# Design review of a minibinder against a Gemmatimonadota lipoprotein

The starting design was an 86-residue minibinder that rested its first two helices, and the loop between them, against a lipoprotein from a Gemmatimonadota bacterium. All structures and effects here were computed, and none was confirmed by experiment.

Target sequence: MQSYFRCLAMISVLALGACASGSGGSSAPRSNPNQIVAAELTGQYSTMSVYEAIGRLRPTWFRTRATEAEAVARVDNQNYGLSYLRSLPAEDVATLNFVNRRDATFRFGGRWDGPVIQVTTLRR

Starting binder sequence: SYWTKLFLLQLLTLQRAHAALARAAEEAAEGDEPTEEEKRRLRRAKRRYTLAIKGNIETQAMEEMGYPPEERMKVHISFTIKILSQ

Folding the sequences together gives this model.
């Protein structure tokens, strides 16, 4: 019986911790729809691949515009097919960024036929 | 009481570890690319958070098995030392 109250309290502390963390630099939980930060990838997501985590948190990143190619997975400045993200553990991620086609040209140079899912890993 | 003290310490430990993880994640996300120092801080925050979760799970299992609060406090302290050593 006390176990359930303590589990509920621990869940509430995590929610309050997010708010308290926000009071140090931000007061609101405002998610960036074009970014996933490492704190979002804890708990149930830490055992998933990056592909699965994105599918749960930002499924629209996988939608392909009729005039564009499928997203490219850019992992630590190397380009891969989107399916590569299925082999990449979410635990290894520092940040995930969705970069539309126009912004990809600005940020990375060169020519892009579609958006980029930029993955920055915690690997050395 | 010992029960109340242990409960508050466990809450505080988890809250601090989670807040540190959230801060490190936001710092790593702020620039175009995180620095090696920002990556190092994020890795440490993740390890500390994992240990805080494991410590709370372990002491919860001990409580369900009927261990007294004094024994559960010893385990909590052991995890706290592990967290600080990260």

On binder helix 1, Leu21 lay against target Thr42, Ala25 covered target Val37, Ala38 and Ala39, and Ala29 also met Val37. The loop's Pro34 sat on target Thr120. On helix 2, Lys39, Leu42, Arg43 and Lys46 gathered around target Leu122, and the three basic residues hydrogen-bonded to the target backbone. Further along, binder Tyr49 touched target Thr42, and binder Glu63 formed a salt bridge with target Arg6. All replacements were in the binder, and each variant was built on and compared with the template, the best design up to that point.

1. The first variant combined p.His18Ala with p.Lys46Arg. His18 had grazed target Gly17, while Lys46 had bonded to the backbone of target Glu91 and leaned on Leu122. The modelled interaction got much weaker, and no reliable pose emerged. Arginine kept the charge, but its broader tip may have fitted the backbone site poorly.

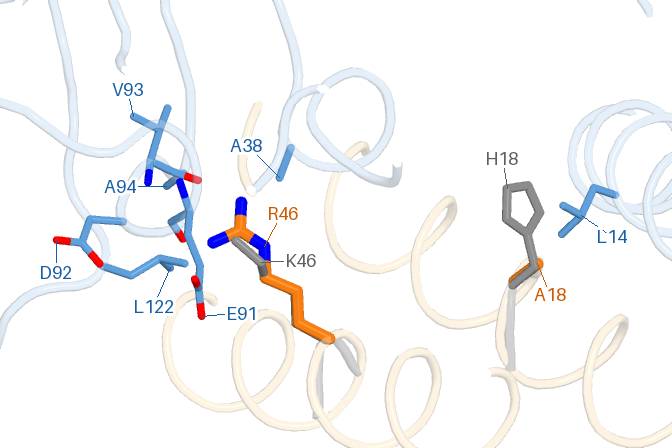
Replacements p.Lys46Arg and p.His18Ala are overlaid on the template pose near target Leu14, Glu91 and Leu122, with old side chains gray, new ones orange and target residues blue. The close-ups each come from a single predicted structure, whose polar contacts are dashed; the text follows the consensus of the predictions, so the two can differ.

2. Next, p.Ala29Glu altered a contact with target Val37, and p.Arg43Lys altered a residue that touched target Leu122 and bonded to its backbone. The pair was predicted to be strongly deleterious. The binder could not be placed with confidence, perhaps because glutamate brought charge against a nonpolar valine or because lysine lacked arginine's reach.

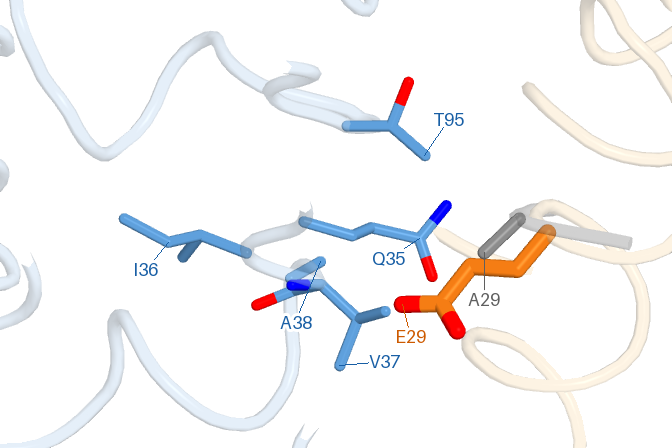
Replacement p.Ala29Glu is overlaid on the template pose beside target Gln35 and Val37.

3. In p.Ala22Glu with p.Arg43Tyr, the alanine had brushed target Ser21 and Ala39, and the arginine had held target Leu122. Predicted binding weakened sharply, leaving the arrangement uncertain. A stiff, neutral tyrosine probably could not reproduce arginine's backbone bond, although the added glutamate may also have mattered.

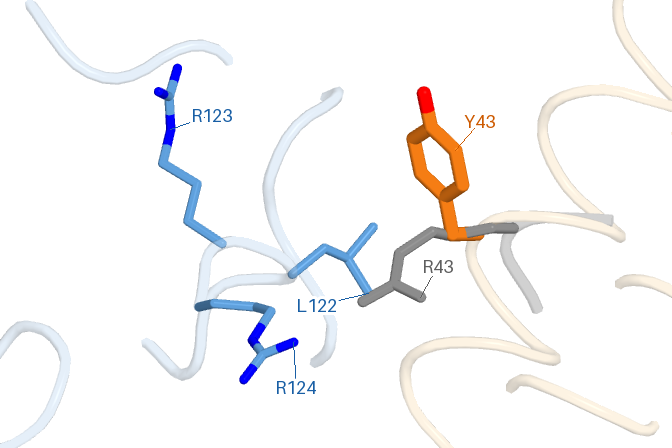
Replacement p.Arg43Tyr is shown with target Leu122, Arg123 and Arg124.

4. Replacement p.Pro34Ser, at the loop's contact with target Thr120, accompanied p.Arg43Trp, at the contact with target Leu122. Together they were predicted to weaken binding greatly. No dependable complex was obtained; a looser loop and a bulky indole were both plausible causes.

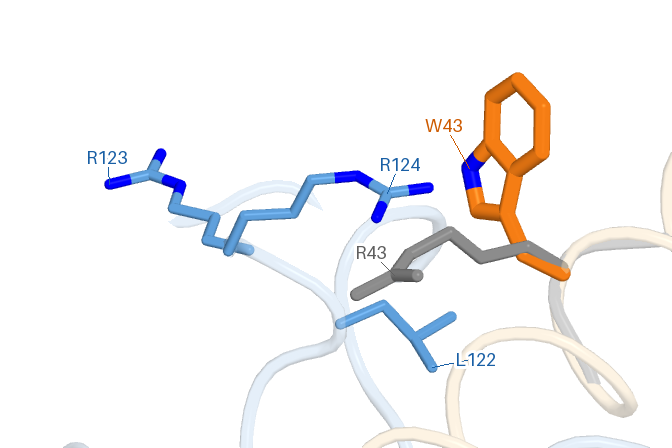
Replacement p.Arg43Trp is overlaid on the template pose by target Leu122 to Arg124.

5. Two marginal contacts changed with p.Leu11Tyr, near target Ala9, and p.Ala28Phe, near target Thr95. The modelled interaction became far weaker. Tyr11 found no lasting partner, while Phe28 pressed on target Ala94 and Thr95. The binder moved, and its Ala25 lost target Ala38 and Ala39, suggesting that the new ring at 28 levered helix 1 off its seat.

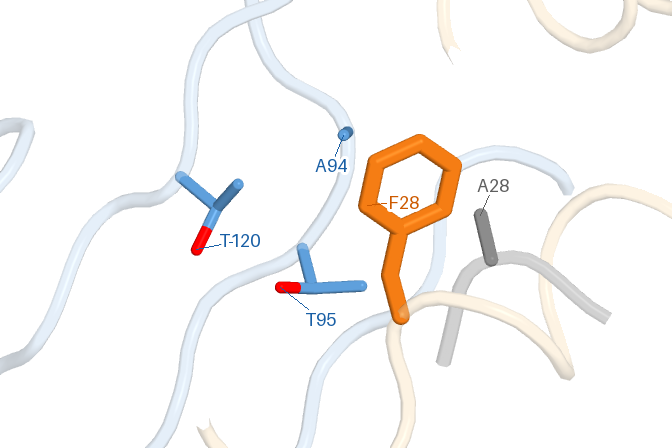
Replacement p.Ala28Phe is shown with target Ala94, Thr95 and Thr120.

6. This variant paired p.Leu21Ile, at the contact with target Thr42, with p.Glu63Tyr, at the salt bridge to target Arg6. It was predicted to be deleterious. In a shifted pose, Ile21 touched target Ala39 and Thr42, and Tyr63 only skimmed target Tyr4. These contacts did not reveal which replacement was responsible.

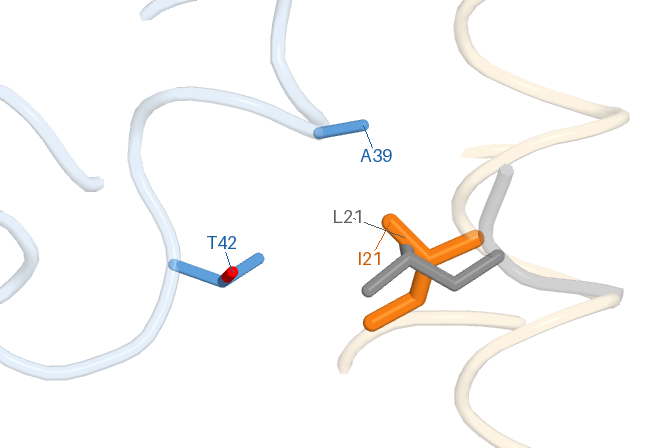
Replacement p.Leu21Ile is shown with target Ala39 and Thr42.

7. Replacements p.Glu63Ala and p.Glu64Gln neutralized adjacent acids, the first paired with target Arg6 and the second without a regular partner. The modelled interaction got stronger, and this variant became the template. The pose changed, but neither new residue steadily touched the target, so direct contacts did not explain the gain. The salt bridge to Arg6 appeared dispensable.

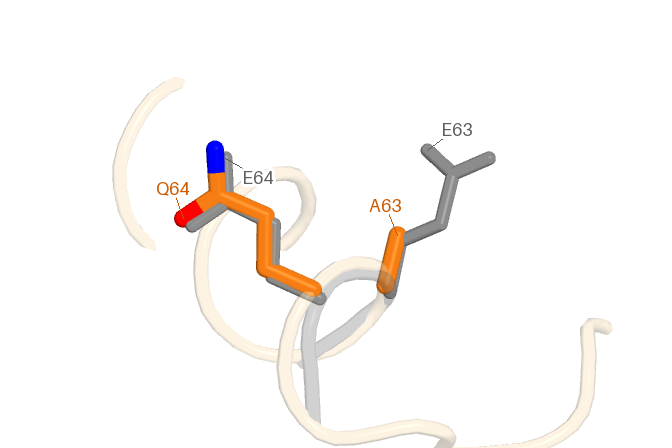
Replacements p.Glu63Ala and p.Glu64Gln are shown with the old binder laid onto the new pose and no target residue close enough to draw.

8. Here p.His18Ala joined p.Lys39Arg. His18 had no stable contact in this template, whereas Lys39 bonded to the backbone of target Thr121 and Arg123 and lay on Leu122. The combination was predicted to weaken binding severely. Ala18 reached target Leu16, and Arg39 bonded to the backbone of target Thr121 and Arg124 while touching Leu122 and Arg124. The contacts alone gave no explanation, though the accompanying shift in pose may have been costly.

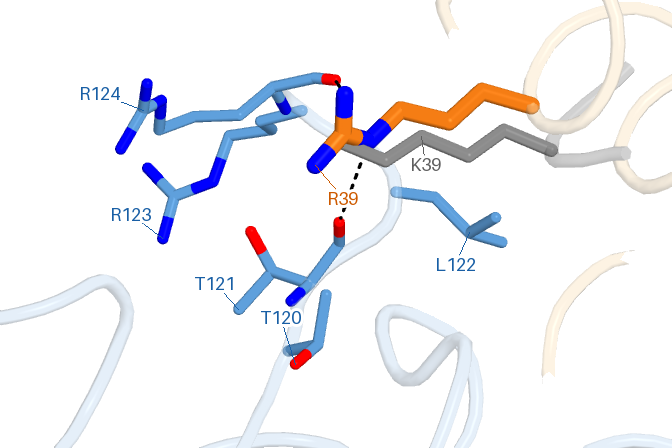
Replacement p.Lys39Arg is shown along target Thr120 to Arg124.

9. With p.Gln15Phe and p.Leu42Ile, the glutamine had no consistent partner, and the leucine had nestled among target Ala38, Ala94 and Leu122. A weaker modelled interaction followed. Phe15 met target Ala18, but Ile42 kept only Leu122, and binder Ala25 lost Ala38 as the pose moved. Branching closer to the backbone probably filled this nonpolar site less well.

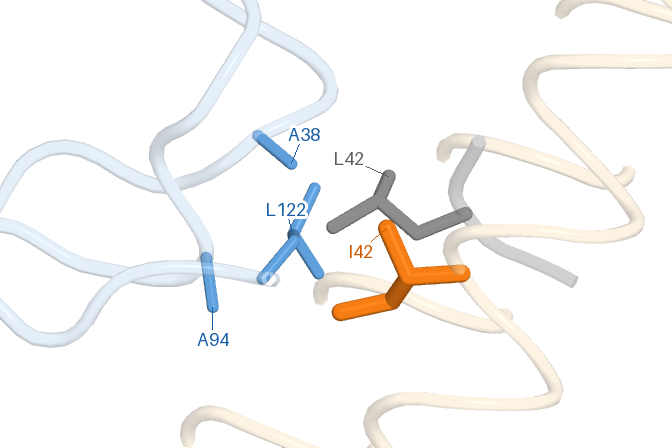
Replacement p.Leu42Ile is shown among target Ala38, Ala94 and Leu122.

10. Replacement p.Glu26Leu changed a faint contact with target Val37, while p.Leu42Val shortened the side chain spanning target Ala38, Ala94 and Leu122. The predicted effect was strongly deleterious, with no trustworthy pose. Valine was probably too short to bridge the site, although its effect was not isolated.

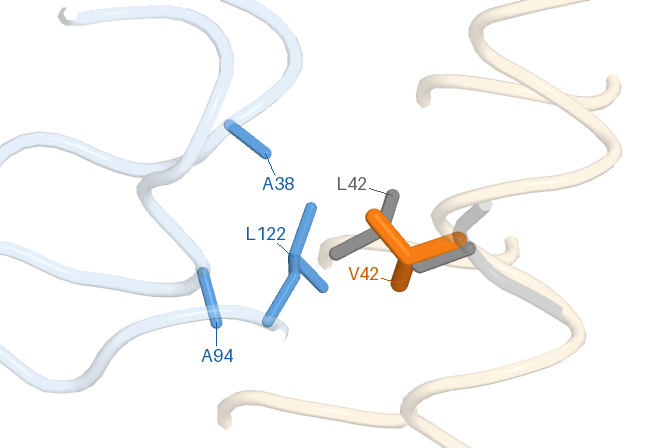
Replacement p.Leu42Val is overlaid on the template pose among target Ala38, Ala94 and Leu122.

11. In p.Leu21Phe with p.Lys39Ile, the leucine had rested on target Ala39 and Thr42, and the lysine had touched target Leu122 and bonded to the backbone on either side. The pair was predicted to strengthen binding and was carried forward into the template. Phe21 covered target Ala38 as well, and Ile39 lay against target Leu122 and Arg124. In the adjusted pose, binder Glu33 and Glu36 formed salt bridges with Arg124, and the backbone of binder Ala29 bonded to target Gln35. Binder Arg43 lost its packing against Leu122, and binder Tyr49 left Thr42. Wider nonpolar coverage and less positive charge near Arg124 may both have helped.

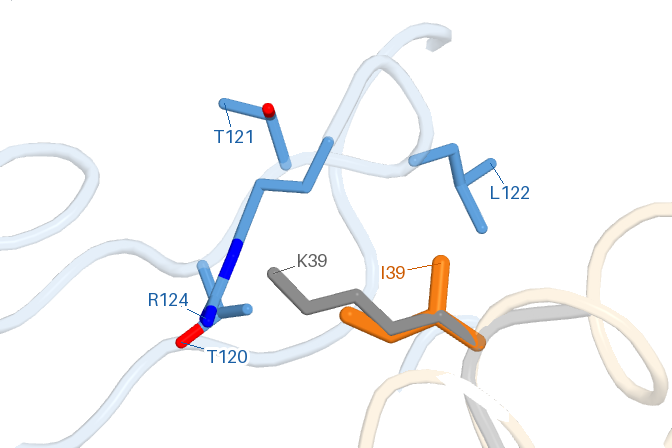
Replacement p.Lys39Ile is shown by target Leu122 and Arg124, with the old binder laid onto the new pose.

12. Acids entered helix 1 through p.Phe21Asp, over target Ala38, Ala39 and Thr42, and p.Ala29Asp, beside target Gln35 and Val37. The modelled interaction weakened greatly, and the binder's placement was unresolved. Burying carboxylates against this largely nonpolar surface would likely have stripped their water with little in return.

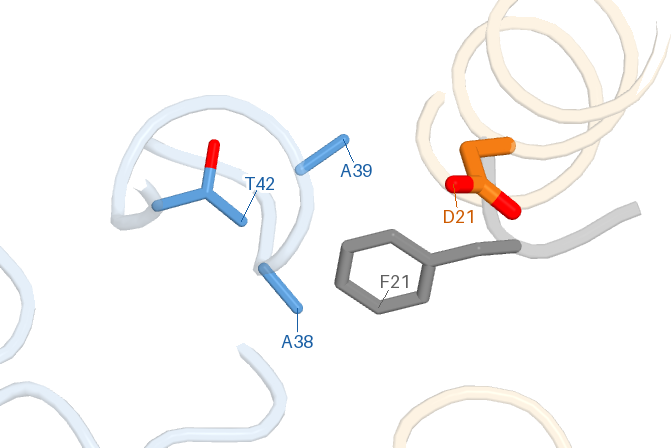
Replacement p.Phe21Asp is overlaid on the template pose by target Ala38, Ala39 and Thr42.

13. Replacement p.His18Ala, at a residue with no firm contact, came with p.Ala29Glu, where alanine had touched target Val37 and bonded through its backbone to Gln35. Computed binding was much weaker, and no credible pose was found. As in variants 2 and 12, an acid at 29 was a likely cause, though never tested alone.

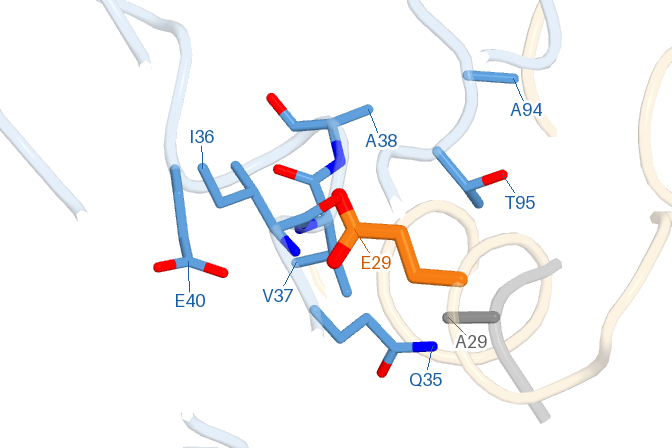
Replacement p.Ala29Glu is overlaid on the template pose near target Gln35, Val37 and Glu40.

14. In p.Ala28Ser with p.Lys46Met, the alanine had lightly touched target Thr95, and the lysine had bonded to the backbone of target Glu91. This was predicted to be highly deleterious. The pose was too uncertain to read, but methionine could not have donated lysine's hydrogen bond, which may account for the loss.

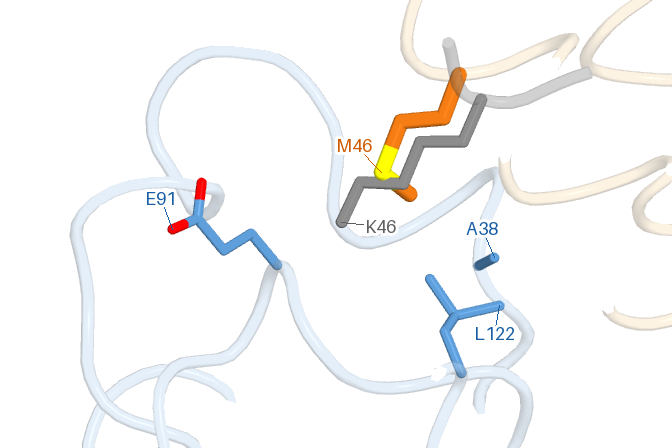
Replacement p.Lys46Met is shown with target Ala38, Glu91 and Leu122.

15. Two side chains shrank with p.Phe7Leu, at a glancing contact with target Val13, and p.Ala25Gly, over target Val37 to Ala39. The predicted effect was roughly neutral, and the template was kept. Leu7 met target Leu8, while Gly25 only grazed Val37. As the binder shifted, its Ala29 left Val37 and its Tyr49 regained target Thr42, so gains may have offset losses.

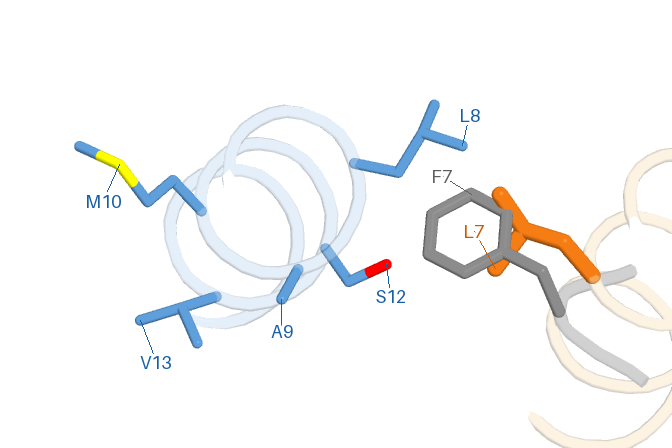
Replacement p.Phe7Leu is shown near target Leu8 and Val13.

16. Replacements p.Leu42Ile and p.Lys46Met changed, respectively, the contact with target Ala38, Ala94 and Leu122 and the bond to the backbone of target Glu91. The modelled interaction got far weaker, with no convincing placement. Poorer nonpolar fit and a missing hydrogen-bond donor were the likely reasons, in keeping with variants 9 and 14.

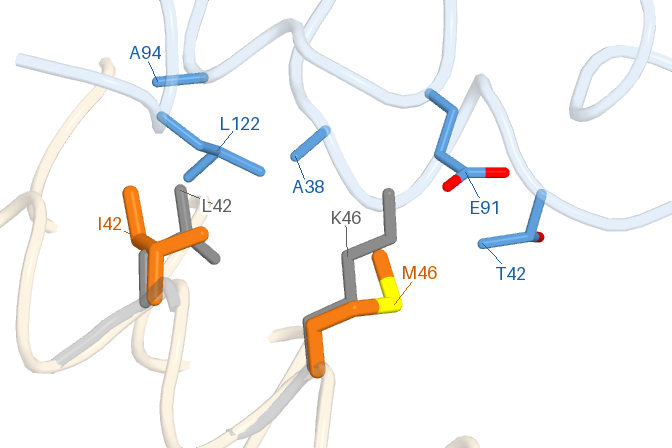
Replacements p.Leu42Ile and p.Lys46Met are overlaid on the template pose near target Ala38, Glu91, Ala94 and Leu122.

The best design was variant 11, carrying p.Leu21Phe, p.Lys39Ile, p.Glu63Ala and p.Glu64Gln. Its interface was confidently predicted, and its modelled interaction was far stronger than that of the starting design.

Final binder sequence: SYWTKLFLLQLLTLQRAHAAFARAAEEAAEGDEPTEEEIRRLRRAKRRYTLAIKGNIETQAMAQMGYPPEERMKVHISFTIKILSQ

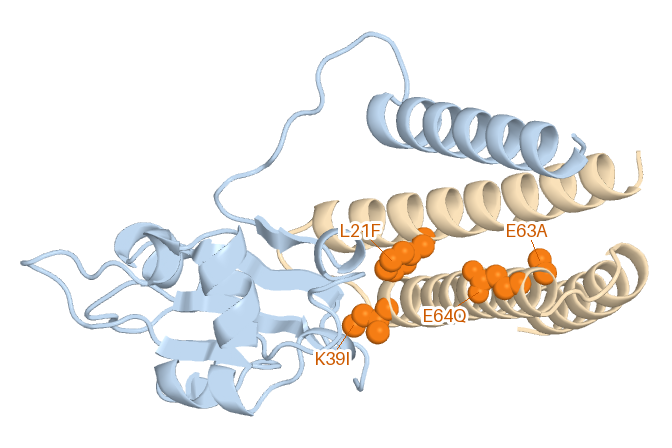
The final complex is shown with the target pale blue, the binder pale orange and the side chains that differ from the start as orange spheres.

Because replacements came in pairs, preferences at single positions remained inferences. On binder helix 1, the predictions favored a nonpolar face against target Val37, Ala38, Ala39 and Thr42, with phenylalanine at 21 and small residues at 25, 28 and 29. Around target Leu122, they favored isoleucine at binder position 39 and leucine at 42, with binder Arg43 and Lys46 donating hydrogen bonds to the target backbone. Binder Pro34 sat on target Thr120, and binder Glu33 and Glu36 paired with target Arg124, whereas positions 63 and 64 needed no acid. The predictions argued against acids at binder positions 21 and 29, a bulky ring at 28, arginine at 39, isoleucine or valine at 42, and every replacement tried at 43 and 46, even those that kept the charge.